# Designing a minibinder against a peptidyl-prolyl isomerase

The binder covers a mixed surface on a eukaryotic peptidyl-prolyl cis-trans isomerase: a hydrophobic patch rich in methionine, bordered by serines and positively charged side chains. All structures and binding effects here are computed predictions and may be mistaken.

Target sequence: MSQVRASHLLIKHRGSRRPASRLSDNITRSKEEAIEILLGLRAKIVAGEARFEDLSVQYSDCSSGSRGGDLGPFGRGMMQKPFEDATYALQVGELSGVVDTDSGVHVILRTA

Starting binder, 69 residues: QQQEEEQEEEIENFIYDYPIGEEYARKLRRMLRRKRRRGVPAEYFDPYYMEFMEREARRNARRRRRRRQ

The predicted pose of the binder on its target:
């Protein structure tokens, strides 16, 4: 299959590969707490109460958050397998559930 | 010195924050270290952007080889 394009919103936790981000020098929350935060943000997006891109700027622990979470196009073999599989299973415009990787927990928006 | 450490931290943040697979992350880290040694500022080391530029460079090199044949 061809490449896909996606944005993501990452919430790190103390078990993340690198538990620090542009928002915090030391991330101490548990994975369970990170999932709870992420689900709350996801619910706002689904309800139309907030835009994915705006919440990514405010809350994403990934440097891509300053660009609304955009990762650009990628193909198979470039991303961590759980992230790749989740993205390829989405339709364009669809928002994922919680995706768990070594980076932390994500919600993915497939944009192409 | 202090700027260099901040740039190196930004590079590692890009590599570890992006959901990039381990094998591909090692490739990106090596490439970014080479560009840092050449004096390229860290803000040009976005792993997504570097991958895009590398694909374009490979594509252009293959086109040049076909033209020479």
């Amino acid at each position: 299959m061809s490449q896909v394009r996606a944005s993501h919103l990452l919430i790190k936790h103390r078990g993340s590969r690198r538990p620090a981000s542009r928002l915090s020098d030391n991330i101490t929350r548990s994975k369970e707490e990170a999932i709870e935060i992420l689900l709350g943000l996801r619910a706002k997006i689904v309800a139309g109460e907030a835009r994915f891109e705006d919440l990514s700027v405010q809350y994403s622990d990934c440097s891509s958050g300053s660009r609304g979470g955009d990762l650009g196009p990628f193909g198979r073999g470039m991303m961590q397998k759980p992230f790749e599989d989740a993205t390829y299973a989405l339709q364009v415009g669809e928002l994922s559930g919680v995706v768990d990787t070594d980076s932390g927990v994500h919600v993915i928006l497939r944009t192409a | 010195q202090q700027q260099e450490e901040e740039q190196e931290e930004e590079i590692e943040n890009f590599i570890y924050d992006y959901p990039i697979g381990e094998e591909y992350a090692r490739k990106l880290r090596r490439m970014l270290r080479r560009k840092r040694r050449r004096g390229v500022p860290a803000e040009y080391f976005d792993p997504y952007y570097m991958e895009f530029m590398e694909r374009e460079a490979r594509r252009n090199a293959r086109r040049r080889r076909r033209r020479r044949q």

Every substitution is made in the binder, and each design is compared with the parent sequence, the best so far.

## Design 1

Problem: What follows from p.Tyr16Ala in helix 1 and p.Asp46Asn in helix 3?

Solution: The design ranks better and becomes the parent sequence. Ala16 still packs against the target's Arg17 and Arg18 and keeps the backbone hydrogen bond to Ser103, so the ring seems dispensable. Neutral Asn46 gives up a salt bridge with target Arg67, while binder Tyr48 gains contact with Met79. Neither substitution can be credited alone.

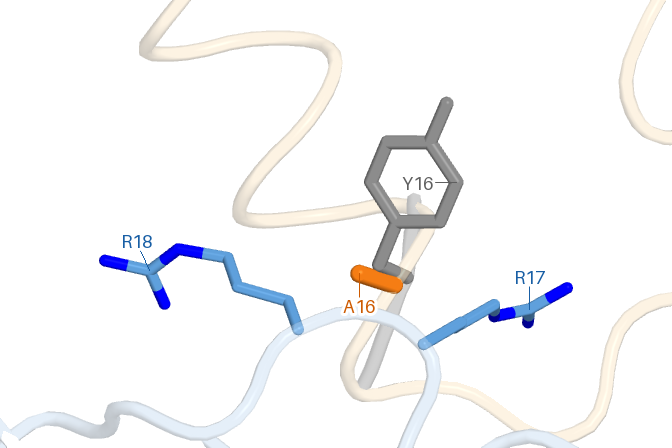
p.Tyr16Ala beside target Arg17 and Arg18, with the old side chain gray, the new one orange and target residues blue. Only one of the repeated predictions is pictured each time, with dashes for its possible hydrogen bonds; the text counts only contacts that most of the models share.

## Design 2

Problem: Does p.Phe52Glu, in helix 3, matter?

Solution: It is predicted to be tolerated, and the parent sequence stays. Neither side chain touches the target steadily, which may explain the indifference to charge. Binder Tyr48 trades target Leu71 and Met79 for Pro73.

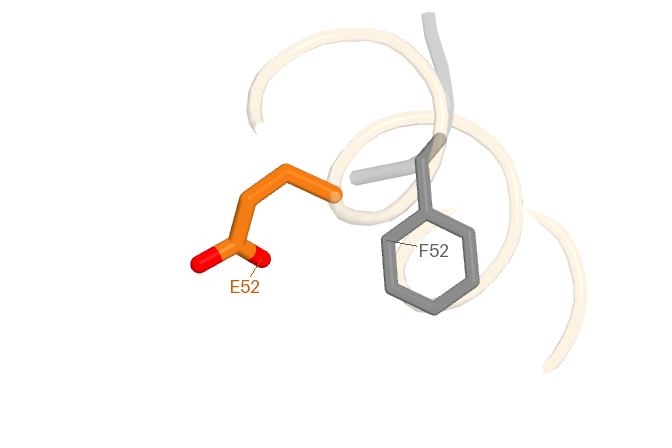
p.Phe52Glu, with the old binder laid onto the new pose.

## Design 3

Problem: How does p.Ile15Gly in helix 1 fare?

Solution: It ranks worse and is dropped. Both residues only graze target Arg17, so direct contact explains little. Glycine may destabilize the helix just ahead of the binding loop.

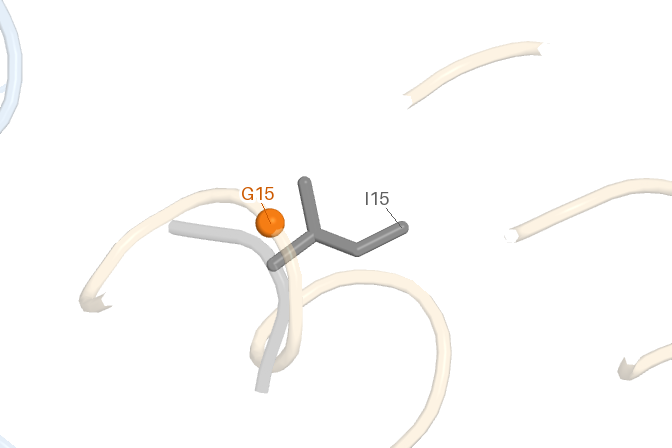
p.Ile15Gly, with no target residue near enough to draw.

## Design 4

Problem: What comes of p.Asn13Asp in helix 1, with p.Ile20Leu and p.Gly21His in the following loop?

Solution: The modelled interface improves, and all three are carried forward. Asp13 turns a hydrogen bond with target Arg18 into a salt bridge. Leu20 settles against Met79, which isoleucine only brushed. His21 keeps the backbone hydrogen bond to Met78 and adds packing on both methionines. Charge pairing and fuller hydrophobic contact could each contribute.

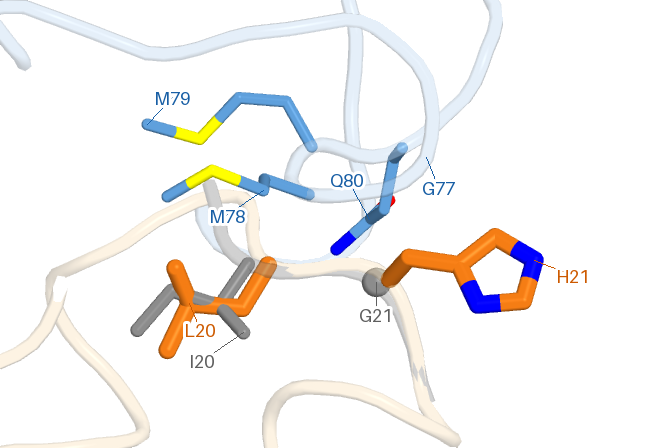
p.Gly21His and p.Ile20Leu beside target Gly77, Met78, Met79 and Gln80.

## Design 5

Problem: What does p.Glu4Gln do near the start of helix 1?

Solution: It ranks far better and joins the parent sequence. Neither residue has a steady target contact, so the effect appears indirect and its cause is unclear. Elsewhere, binder Asn46 gains a hydrogen bond to target Arg67, and binder Tyr49 packs on Leu71 and bonds to its backbone. The binder's loop gives up contacts with Met79, Thr101 and Ser103.

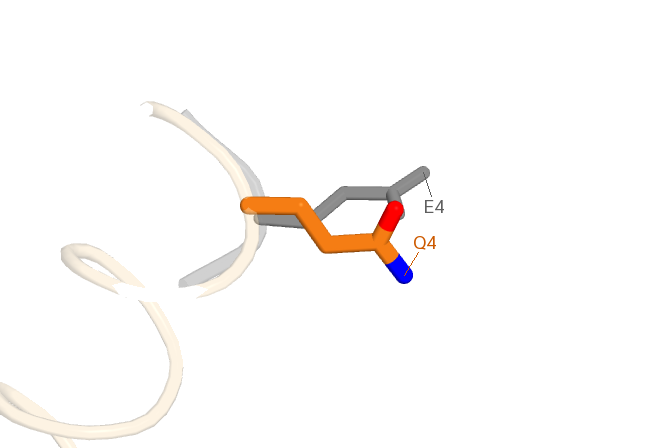
p.Glu4Gln, with no target residue within drawing range.

## Design 6

Problem: How do p.Tyr49Asn and p.Glu56Ile, both in helix 3, compare with the parent sequence?

Solution: The pair underperforms in silico by a wide margin and is discarded. Tyr49 lay against target Arg67 and Leu71 and bonded to the Leu71 backbone; the shorter asparagine does neither. Position 56 loses only a glancing contact with Met78. The missing ring is the likelier cause, though it is not isolated.

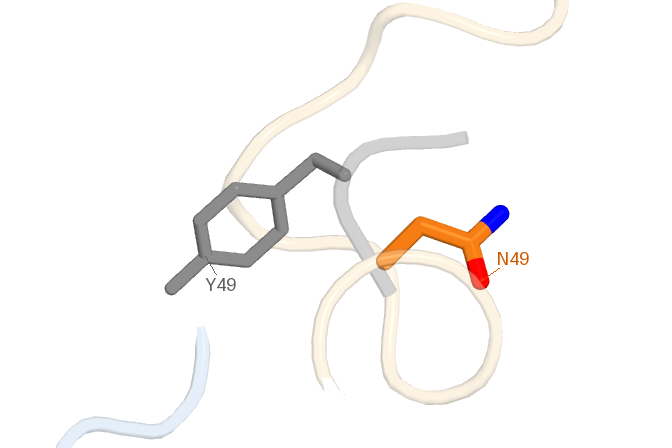
p.Tyr49Asn, with the old binder placed on the new pose.

## Design 7

Problem: What is the effect of p.Tyr24Arg in helix 2 with p.Met53Phe in helix 3?

Solution: They are predicted to be very damaging and are not kept. Both original residues packed on target Met78. Arg24 still does, but loses Gly77, and Phe53 finds no steady partner. The binder shifts, and its Asn46 loses its hydrogen bonds. A rigid ring may fit poorly where flexible methionine sat, but either substitution could be responsible.

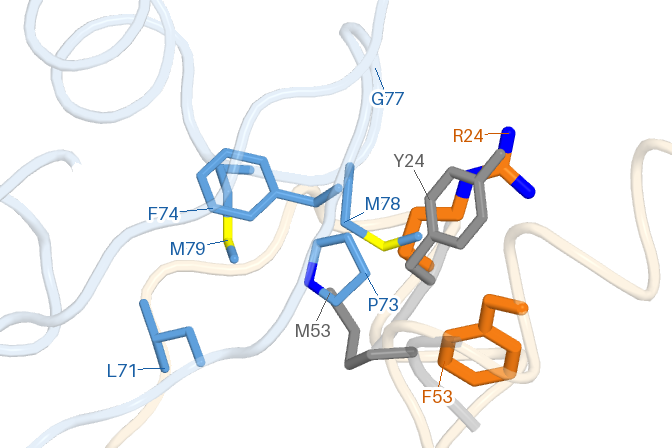
p.Tyr24Arg and p.Met53Phe near target Pro73, Gly77, Met78 and Met79.

## Design 8

Problem: What happens with p.Asp13Asn and p.Glu56Arg?

Solution: The design ranks far worse and is set aside. Asn13 still hydrogen-bonds to target Arg18 but cannot form a salt bridge, Arg56 has no steady contact, and the pose moves. Both substitutions make the binder more positive, which may suit this arginine-bordered site poorly.

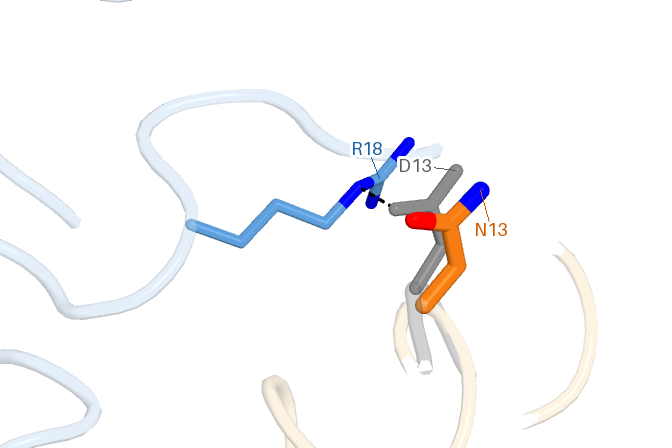
p.Asp13Asn beside target Arg18.

## Design 9

Problem: What results from combining p.Ala16Val, p.Asp17Tyr and p.Asn46Ala?

Solution: The combination is expected to hurt, so the parent sequence stands. Val16 keeps alanine's contacts. Tyr17 spreads across target Lys12, Ser21 and Asp61 to Ser63 and bonds to the Arg22 backbone, but forfeits the Lys12 salt bridge. Ala46 cannot hydrogen-bond to Ser63 or Arg67. The added packing apparently fails to repay these polar losses.

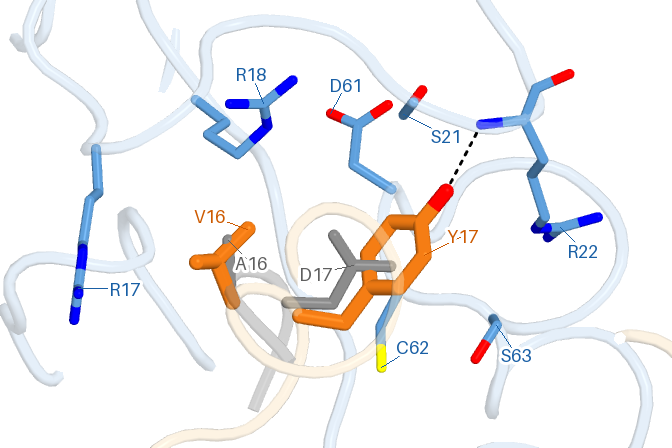
p.Asp17Tyr and p.Ala16Val among target Arg17, Arg18, Ser21, Arg22, Asp61, Cys62 and Ser63.

## Design 10

Problem: How much does p.Ala61Gly change, late in helix 3?

Solution: The modelled interface deteriorates sharply, and alanine stays. Its methyl group packed on target Gln3. With glycine that contact disappears, as does the hold of binder Arg64 on target Arg76. Glycine may also loosen this end of the helix.

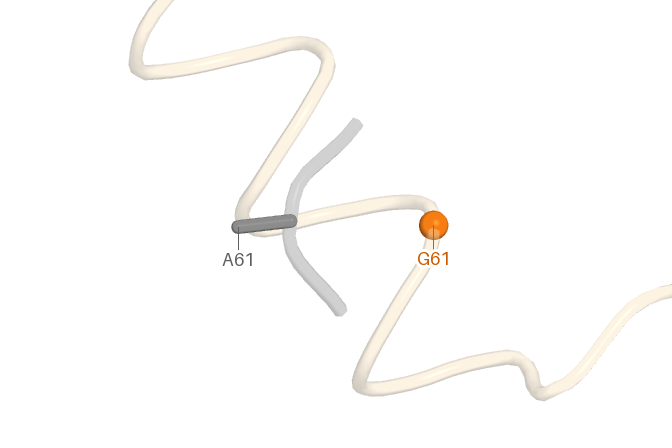
p.Ala61Gly, with the old binder overlaid on the new pose.

## Design 11

Problem: Where does p.Arg64Ile, a turn further along, rank?

Solution: It ranks about level and is not adopted. Arginine packed on target Arg76 and bonded to its backbone, whereas isoleucine hardly reaches it. That contact seems expendable, so its loss probably does not explain Design 10.

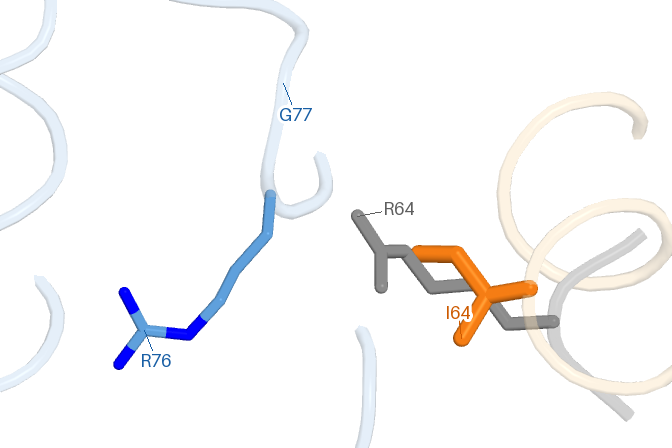
p.Arg64Ile near target Arg76 and Gly77.

## Design 12

Problem: How do p.Phe14Tyr in helix 1 and p.His21Arg in the loop perform?

Solution: They are predicted to be tolerated, leaving the parent sequence in place. Tyr14 rests on target Ser63 as phenylalanine did. Arg21 reproduces histidine's packing along Gly77, Met78 and Met79 and its backbone bond to Met78. The preserved contacts fit the unchanged ranking.

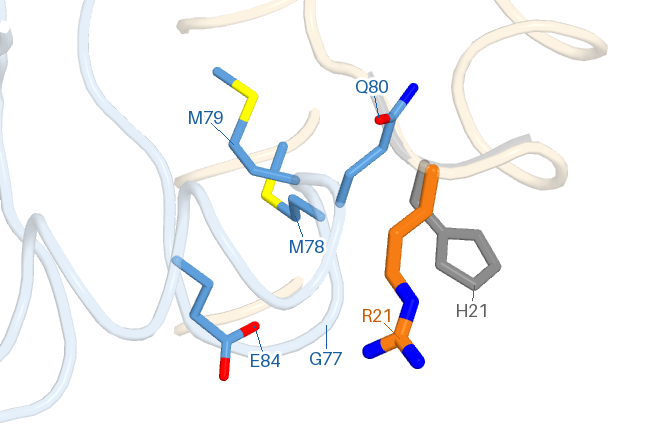
p.His21Arg near target Gly77, Met78, Met79, Gln80 and Glu84.

## Design 13

Problem: What do p.Asp17Tyr, p.Glu56Ile and p.Arg64Lys do together?

Solution: They rank far worse and are dropped. The complex cannot be modelled with confidence, so the new contacts are unknown. Tyrosine removes the charge that paired with target Lys12, a plausible cost, but Ile56 also appeared in a poorly ranked design, and the blame cannot be divided.

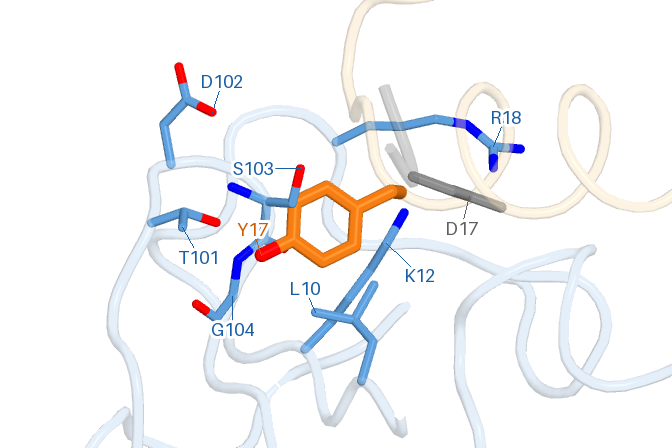
p.Asp17Tyr, with the variant laid onto the earlier design's pose, near target Leu10, Lys12, Arg18 and Thr101 to Gly104.

## Design 14

Problem: What is the outcome of p.His21Ser with p.Asn46Asp?

Solution: The ranking holds about steady, and the parent sequence is retained. Ser21 keeps the backbone bond to target Met78, touches both methionines and adds hydrogen bonds to the Gly77 and Met78 backbone. Asp46 bonds to Ser63 and forms a salt bridge with Arg67. Both positions seem to accept alternative ways of engaging the same partners.

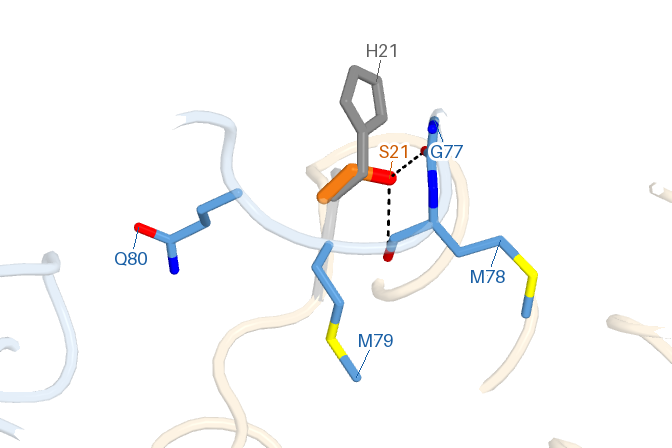
p.His21Ser beside target Gly77, Met78, Met79 and Gln80.

## Design 15

Problem: How does the binder respond to p.Asp13Asn with p.Met50Glu in helix 3?

Solution: It underperforms badly in silico, and neither substitution is kept. Met50 packed on target Arg67, Leu71 and Gly72; glutamate makes no steady contact, perhaps because its charge suits Leu71 poorly. Asn13 again loses the Arg18 salt bridge, and the pose shifts. The resemblance to Design 8 implicates position 13 without isolating it.

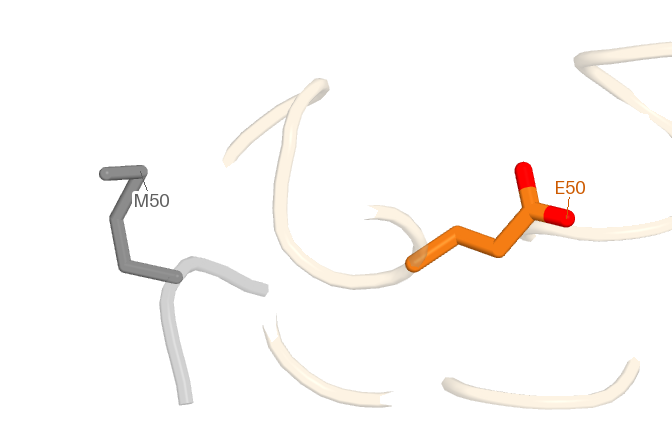
p.Met50Glu, with the old binder superposed on the new pose.

## Design 16

Problem: What does p.Glu56Gln do by itself?

Solution: It is predicted to be neutral and is not adopted. Both side chains merely skim target Met78. The negative charge here appears unnecessary, although isoleucine and arginine were never tried alone.

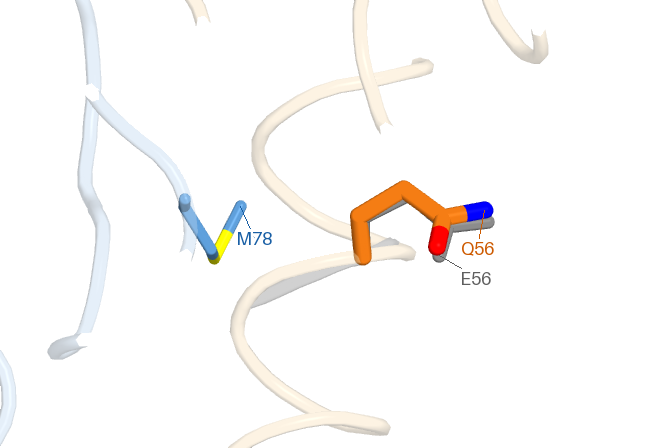
p.Glu56Gln near target Met78.

## What this target wants from a binder

Design 5 is the best overall and ranks far better than the start, with a confidently predicted interface. It carries p.Glu4Gln, p.Asn13Asp, p.Tyr16Ala, p.Ile20Leu, p.Gly21His and p.Asp46Asn.

Final sequence: QQQQEEQEEEIEDFIADYPLHEEYARKLRRMLRRKRRRGVPAEYFNPYYMEFMEREARRNARRRRRRRQ

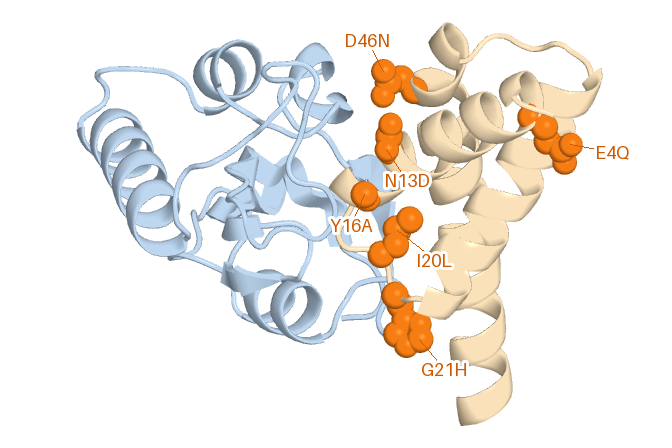
The final complex, with the target pale blue, the binder pale orange and side chains that differ from the start as orange spheres.

The predictions favor aspartates at binder positions 13 and 17, facing target Arg18 and Lys12, and a hydrogen-bonding asparagine or aspartate at 46, facing Ser63 and Arg67. They favor hydrophobic cover, with Tyr49 and Met50 on target Leu71, Leu20 on Met79, and Tyr24 and Met53 on Met78. These preferences come from combined substitutions and remain tentative. Binder Tyr18 and Pro19 are central in the model but were never varied.

Glutamine at binder position 4 is favored for unclear reasons. Position 16 can be small, position 21 accepts histidine, arginine or serine with its backbone bond intact, and positions 52, 56 and 64 allow some change. The predictions argue against glycine at helical positions 15 and 61, removing the charges at 13 and 17, and placing polar side chains at 49 and 50.